Side-chain swaps in a nanobody against a bacterial HMA domain-containing protein

The target is an HMA domain-containing protein from bacteria: MAQVKKVTLNIQGMHCNSCASGIQMVLQSTDGVLNASANYDAKKGEVEFDEERTNIDAILKAIEQLGYKAMPQ

The starting nanobody, numbered sequentially along its chain, is: EVQLVESGGGLVQPGGSLTLSCAASGFTDNDYFMAWYRQAPGKKRELVAGVFYDGRAFYMDSVKGRFTISRDNAKNSVYLQMNSLRAEDTAVYYCAAAVVLEDGRIRFYWGQGTLVTVSS

A model of the two together, with the target as the first chain:
Amino acid sequence: MAQVKKVTLNIQGMHCNSCASGIQMVLQSTDGVLNASANYDAKKGEVEFDEERTNIDAILKAIEQLGYKAMPQ
Amino acid sequence: EVQLVESGGGLVQPGGSLTLSCAASGFTDNDYFMAWYRQAPGKKRELVAGVFYDGRAFYMDSVKGRFTISRDNAKNSVYLQMNSLRAEDTAVYYCAAAVVLEDGRIRFYWGQGTLVTVSS
Repeated sequence: MAQVKKVTLNIQGMHCNSCASGIQMVLQSTDGVLNASANYDAKKGEVEFDEERTNIDAILKAIEQLGYKAMPQ
Repeated sequence: EVQLVESGGGLVQPGGSLTLSCAASGFTDNDYFMAWYRQAPGKKRELVAGVFYDGRAFYMDSVKGRFTISRDNAKNSVYLQMNSLRAEDTAVYYCAAAVVLEDGRIRFYWGQGTLVTVSS
């Protein structure tokens, strides 16, 4: 069953623009993620994913492995 | 103009080691994320490892403990130390950079790639 979900994330710990670019690149390369963006000034990310291949908890863990904290808005 | 130039690829036996290098030029500052991707024949390009300006690193699970990414900000270079190589690591390896543009959009830059072959 293919189910696409879109979630806005509040992201803590971004200190510079390269933080956002790295988060976006990693998320866009993650299995099951169809689209991703990150914005340093807004302290937010957005992710669109296939619930059959991944889930929000896996996405949050990927961000935490980079050293940031993220939670759904 | 932005350029990313990879080197260090080659033929190596299973269990062997290689060091890949990437020299970056044409950037106006050093505040960008750098990464290594790889693409095996018939497969999608996949992220292998990435490194932030402050040296914090990320790895895909299949290479953790075997690969180490590092960067030298003074030389605008990123390196990938690959140890305990396996046949499944055979791929063209691409250096990449992710940069925030002045309008806030993020742009990716890619090198031409360097071939790594792991074979008996």

All structures and effects here are computed rather than measured, with each outcome drawn from a comparison of predicted interfaces.

Q: What does the swap F108N in the binder's CDR3 do?

A: It is predicted to be tolerated, with no real change, so the starting sequence remains the working design. F108 lies against target M25 and Q28. Asparagine keeps the M25 contact and hydrogen bonds to Q28, which may offset the loss of the ring.

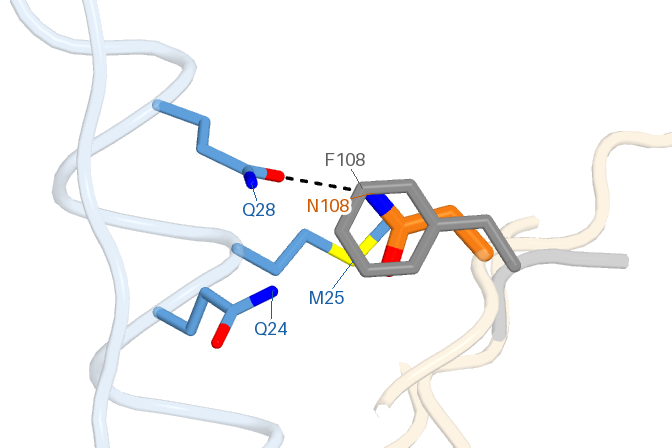
F108N beside target Q24, M25 and Q28, with the old side chain gray, the new one orange and target residues blue. Throughout, dashed lines are the polar contacts of just the one model drawn; the text counts only contacts that most of the models share.

Q: How does a mutant combining A35F in CDR1 with I106L in CDR3 fare?

A: Predicted binding is far weaker, and both swaps are dropped. A35 only grazes target M25, while I106 rests on target A20, S21 and Q24. The mutant cannot be placed reliably on the target. Crowding by phenylalanine is plausible, but neither swap is tested alone.

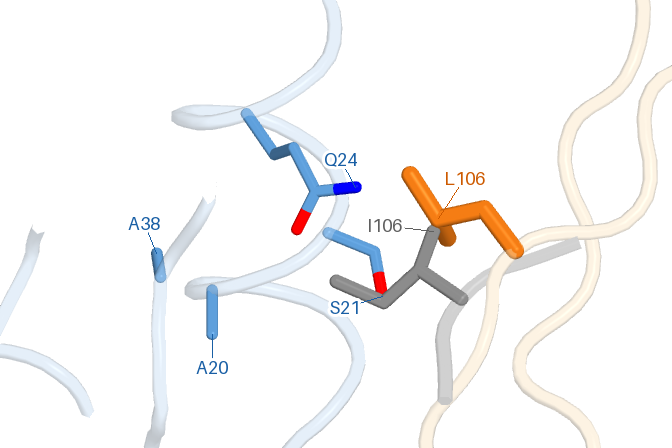
I106L near target A20, S21, Q24 and A38.

Q: What follows from V99A in CDR3?

A: The modelled interface improves, and A99 enters the working design. Either residue only brushes target S21, so the effect is probably indirect. Binder K44 gains a salt bridge to target D31 and binder A96 meets target M25, although the binder's own D31 loses a hydrogen bond to target S18.

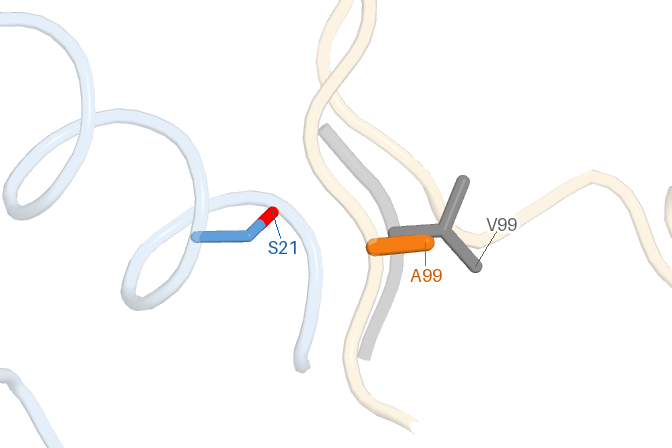
V99A beside target S21.

Q: What if the same position takes a polar amide, A99N?

A: This mutant underperforms in silico, so alanine stays. Contact with target S21 remains marginal. Elsewhere some contacts form, but binder F33 loses target V26, binder A98 loses target M25, and the K44 salt bridge disappears. A larger residue may shift how the loop sits.

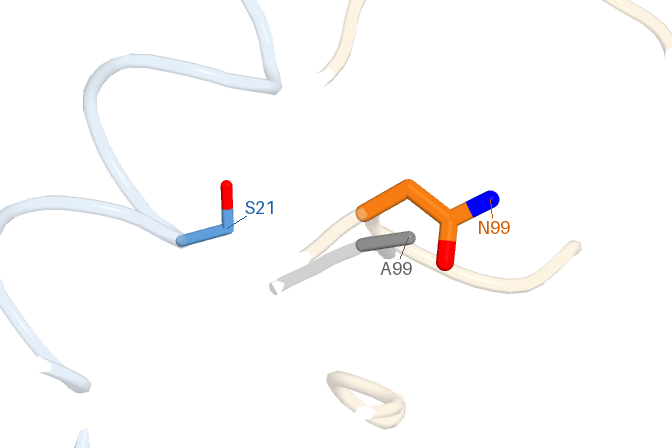
A99N beside target S21.

Q: Does D31S in the binder's CDR1 make a difference?

A: Predicted binding is about the same, and the working design keeps D31. Aspartate touches target N17 and hydrogen bonds to the backbone of N17 and S18, whereas serine scarcely reaches S18. The contacts do not explain why losing those bonds costs so little.

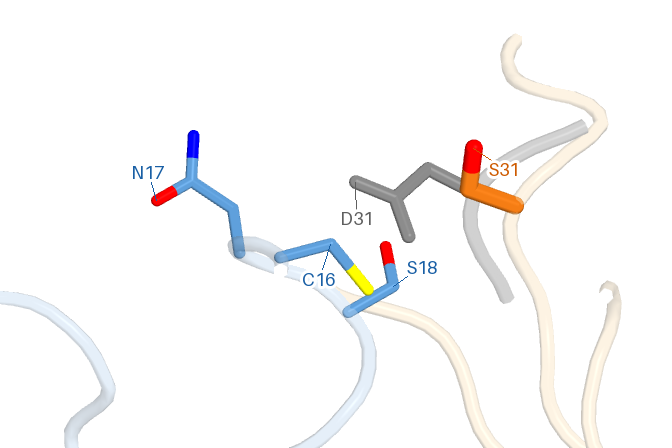
D31S near target C16, N17 and S18.

Q: What is the effect of Y53S in CDR2?

A: It brings a predicted gain and is carried forward. Tyrosine hydrogen bonds to target S18 only through its backbone. Serine keeps that bond and adds another through its short hydroxyl side chain, which may account for the gain even as the binder's K44 salt bridge is lost.

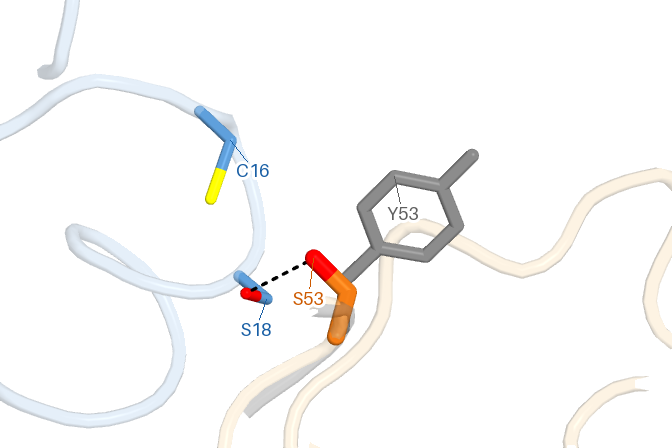
Y53S with target C16 and S18.

Q: How does the design respond to F58V, also in CDR2?

A: The modelled interface deteriorates, and F58 is retained. Its ring spans target V26 and L66, while valine reaches only L66. Covering both hydrophobic residues seems to require the larger side chain.

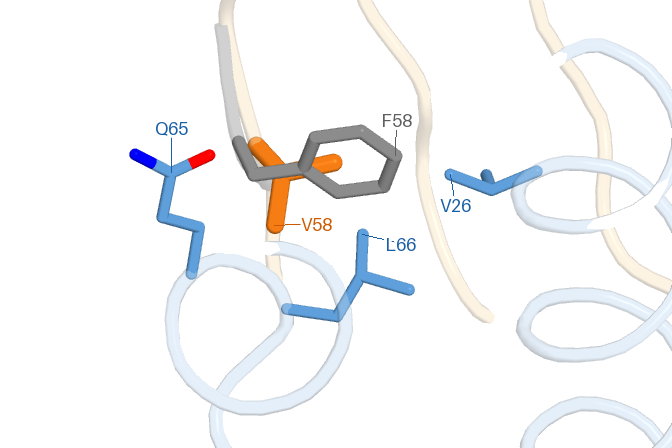
F58V near target V26, Q65 and L66.

Q: Back in CDR3, what does A99T do?

A: Predicted binding is weaker, so A99 remains. Threonine, like alanine, hardly touches target S21, and the binder's K44 salt bridge returns without rescuing the mutant. Valine, asparagine and threonine all trail alanine, suggesting that small size matters here.

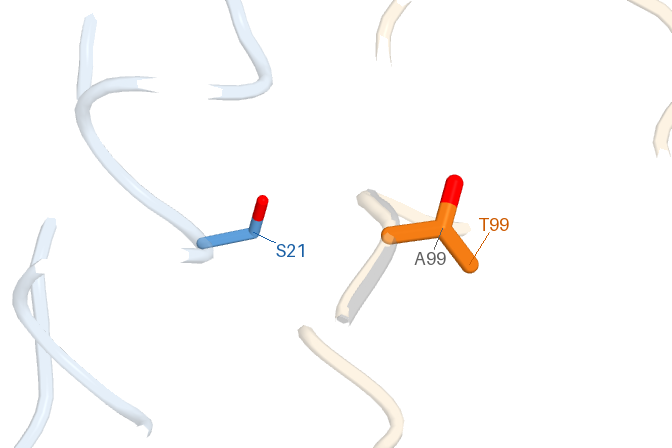
A99T beside target S21.

Q: What happens when CDR2 takes F52L and S53G together?

A: The result is a large predicted loss, and neither is kept. F52 sits against target S18, C19 and Y68, which leucine only skims. Glycine gives up the side-chain hydrogen bond to S18, and binder R56 loses its bonds to target Y68 and the L66 backbone. The loop appears to loosen, though the blame cannot be divided between the swaps.

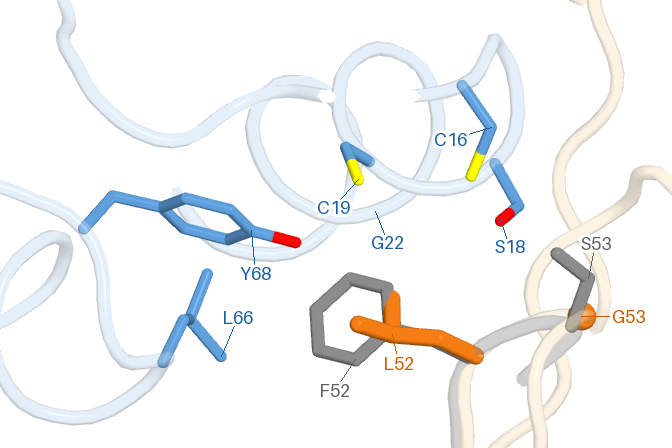
F52L and S53G among target C16, S18, C19, G22, L66 and Y68.

Q: How does F108V in CDR3 compare with the working design?

A: It underperforms by a wide margin in silico and is discarded. The ring now covers target Q24, M25 and Q28, but valine touches only M25. Binder A96 and W110 also lose their packing against M25. Unlike asparagine, valine offers no polar group to the nearby glutamines, which may be part of the difference.

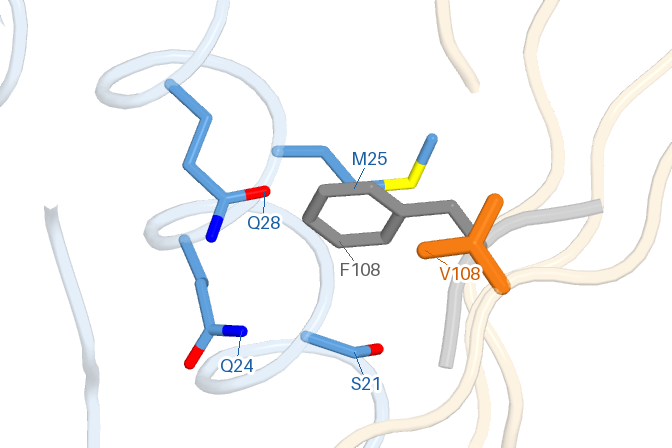
F108V with target S21, Q24, M25 and Q28.

Q: What comes of pairing Y32M in CDR1 with I106T in CDR3?

A: The pair is predicted to be damaging and is left out. Position 32 makes only glancing contact with target S18 either way. T106 keeps target S21 and Q24 and hydrogen bonds to Q24, but lacks isoleucine's contact with A20. Binder Y37 and F58 also lose packing on target M25 and V26, respectively. Reduced hydrophobic contact may be the cause, and either swap could be responsible.

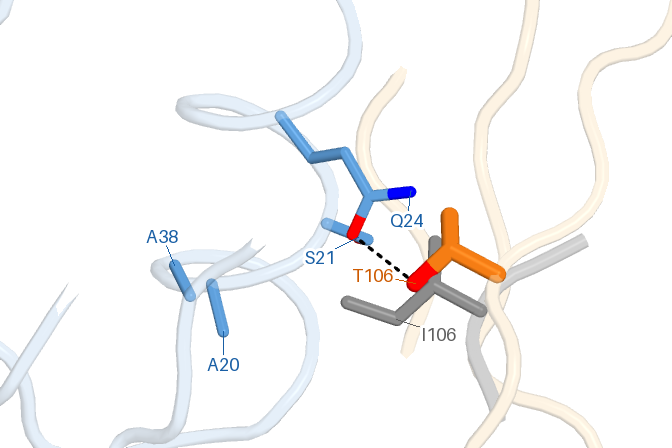
I106T near target A20, S21, Q24 and A38.

Q: What does A96L, at the base of CDR3, do?

A: Predicted binding weakens, and alanine stays. Both residues contact target M25, so leucine adds no new partner, while binder A98 loses its own contact with M25. The extra bulk may disturb the fit around that methionine.

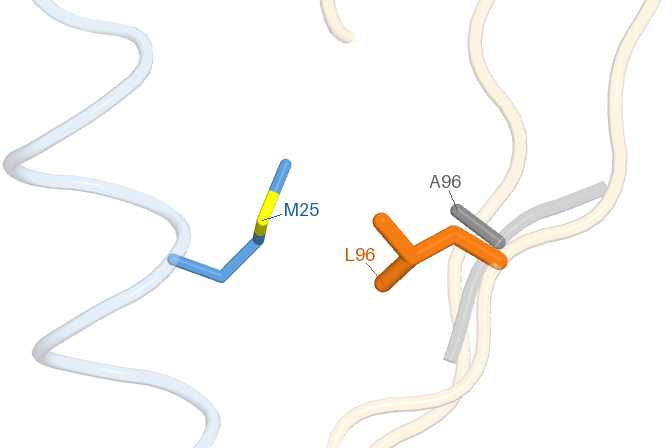
A96L beside target M25.

Q: And A98M, a little further along CDR3?

A: It is predicted to be severely damaging and is not adopted. A98 nestles against target S21 and M25, with its backbone hydrogen bonded to S21. The mutant yields no dependable model of the complex. Such a close backbone approach probably leaves little room for a long side chain.

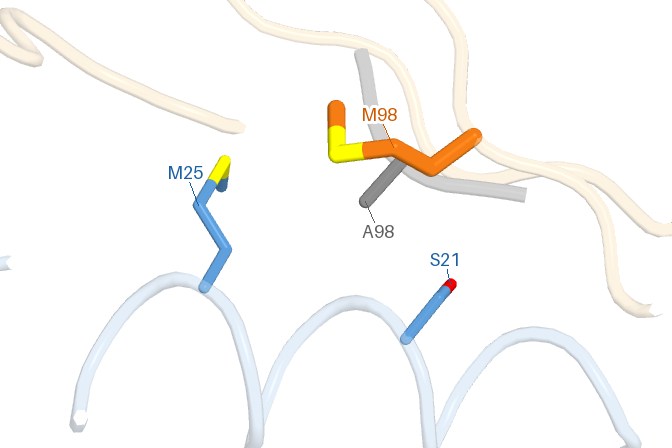
A98M with target S21 and M25.

Q: How do V100A and F108T fare together in CDR3?

A: The mutant outperforms the working design in silico and replaces it. A100 keeps valine's contact with target N17, while T108 retains target M25 but gives up Q24 and Q28. In the binder's CDR1, D31 gains a hydrogen bond to target N17, the Y32 backbone gains one to S18, and F33 meets S21. Some other contacts go, including binder S53's side-chain bond to S18. Closer seating of CDR1 may outweigh the losses, but neither swap can take the credit alone.

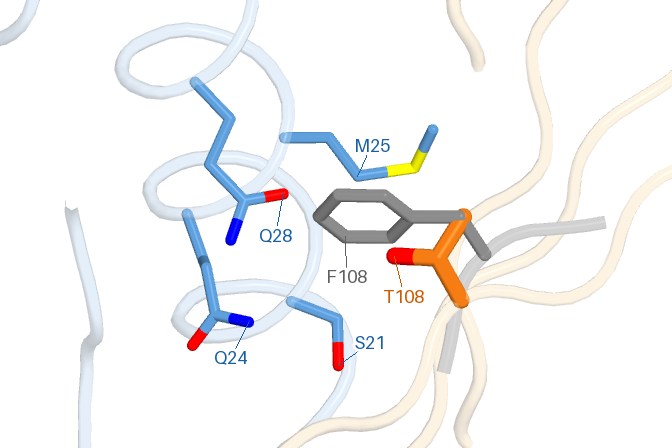
F108T with target S21, Q24, M25 and Q28.

Q: What is the effect of lengthening the binder's CDR1 aspartate with D31E?

A: The modelled interface deteriorates, so D31 stays. Of aspartate's network with target N17 and S18, glutamate keeps only the hydrogen bond to the N17 backbone, and binder Y32 loses its bond to S18. Since serine is tolerated in an earlier design, excess length may matter more than the missing bonds.

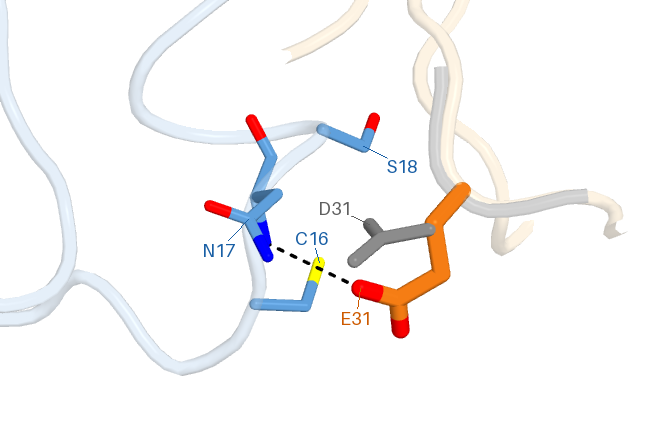
D31E near target C16, N17 and S18.

Q: What does S53R in the binder's CDR2 change?

A: Predicted binding is essentially unchanged, and serine is kept. Arginine preserves the backbone hydrogen bond to target S18 and adds contact with target C16, to no evident benefit. That bond needs no particular side chain, which may explain the tolerance.

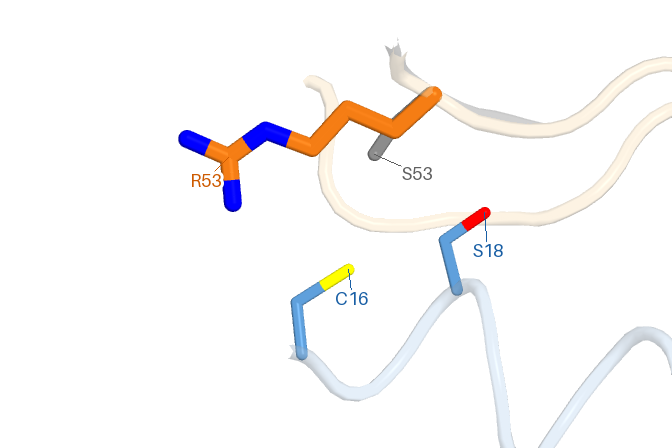
S53R with target C16 and S18.

Q: How does the CDR3 mutant A98N perform?

A: It shows a large predicted loss and is set aside. With no reliable placement of the mutant, the fate of alanine's contacts with target S21 and M25 is unknown. Polar asparagine and nonpolar methionine both fare badly, pointing to size as the likely problem.

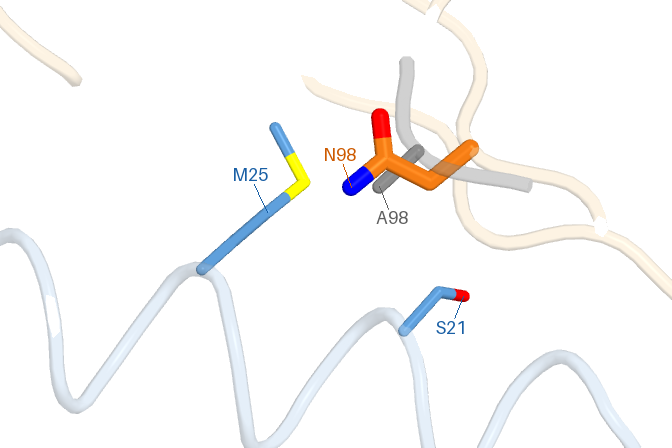
A98N with target S21 and M25.

Q: What about A100T in the same loop?

A: Predicted binding is weaker, and A100 remains. Both side chains lie against target N17, so the contacts leave this result unexplained.

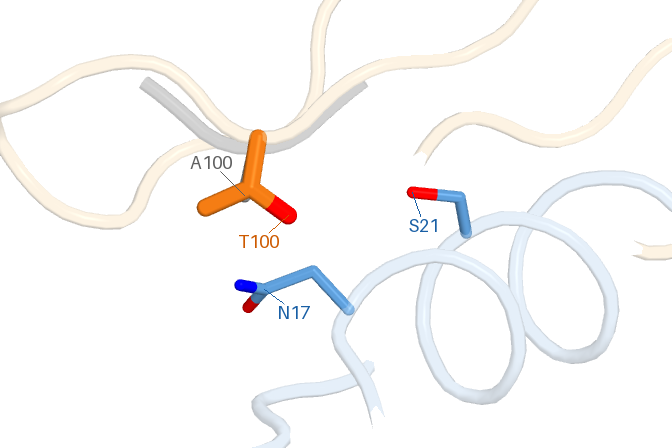
A100T near target N17 and S21.

The best design overall carries Y53S, V99A, V100A and F108T, has a confidently modelled interface, and far outperforms the start in silico: EVQLVESGGGLVQPGGSLTLSCAASGFTDNDYFMAWYRQAPGKKRELVAGVFSDGRAFYMDSVKGRFTISRDNAKNSVYLQMNSLRAEDTAVYYCAAAAALEDGRIRTYWGQGTLVTVSS

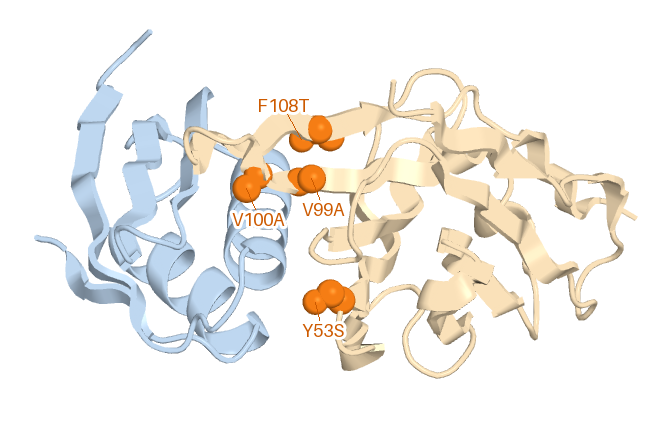
The final complex, with the target pale blue, the binder pale orange and side chains that differ from the start as orange spheres.

The predictions favor a binder that covers the target helix around S21, M25 and V26 with hydrophobic side chains. Binder F33, Y37, L47 and I106 supply much of that cover, and the F58 ring extends it to target L66. Nearby, binder F52 rests on target C19 and Y68, while R56 hydrogen bonds to Y68 and the L66 backbone. At the helix's polar start, target N17 and S18 form hydrogen bonds with binder D31 and the backbones of Y32 and S53.

In the binder's CDR3, the predictions favor alanine at 96, 98, 99 and 100, with bulk at 98 especially costly. Position 108 accepts phenylalanine, asparagine or, alongside A100, threonine. The swaps to avoid are those that enlarge these alanines, lengthen D31 to glutamate, or put valine at 58 or 108, along with the pairs A35F with I106L, F52L with S53G, and Y32M with I106T.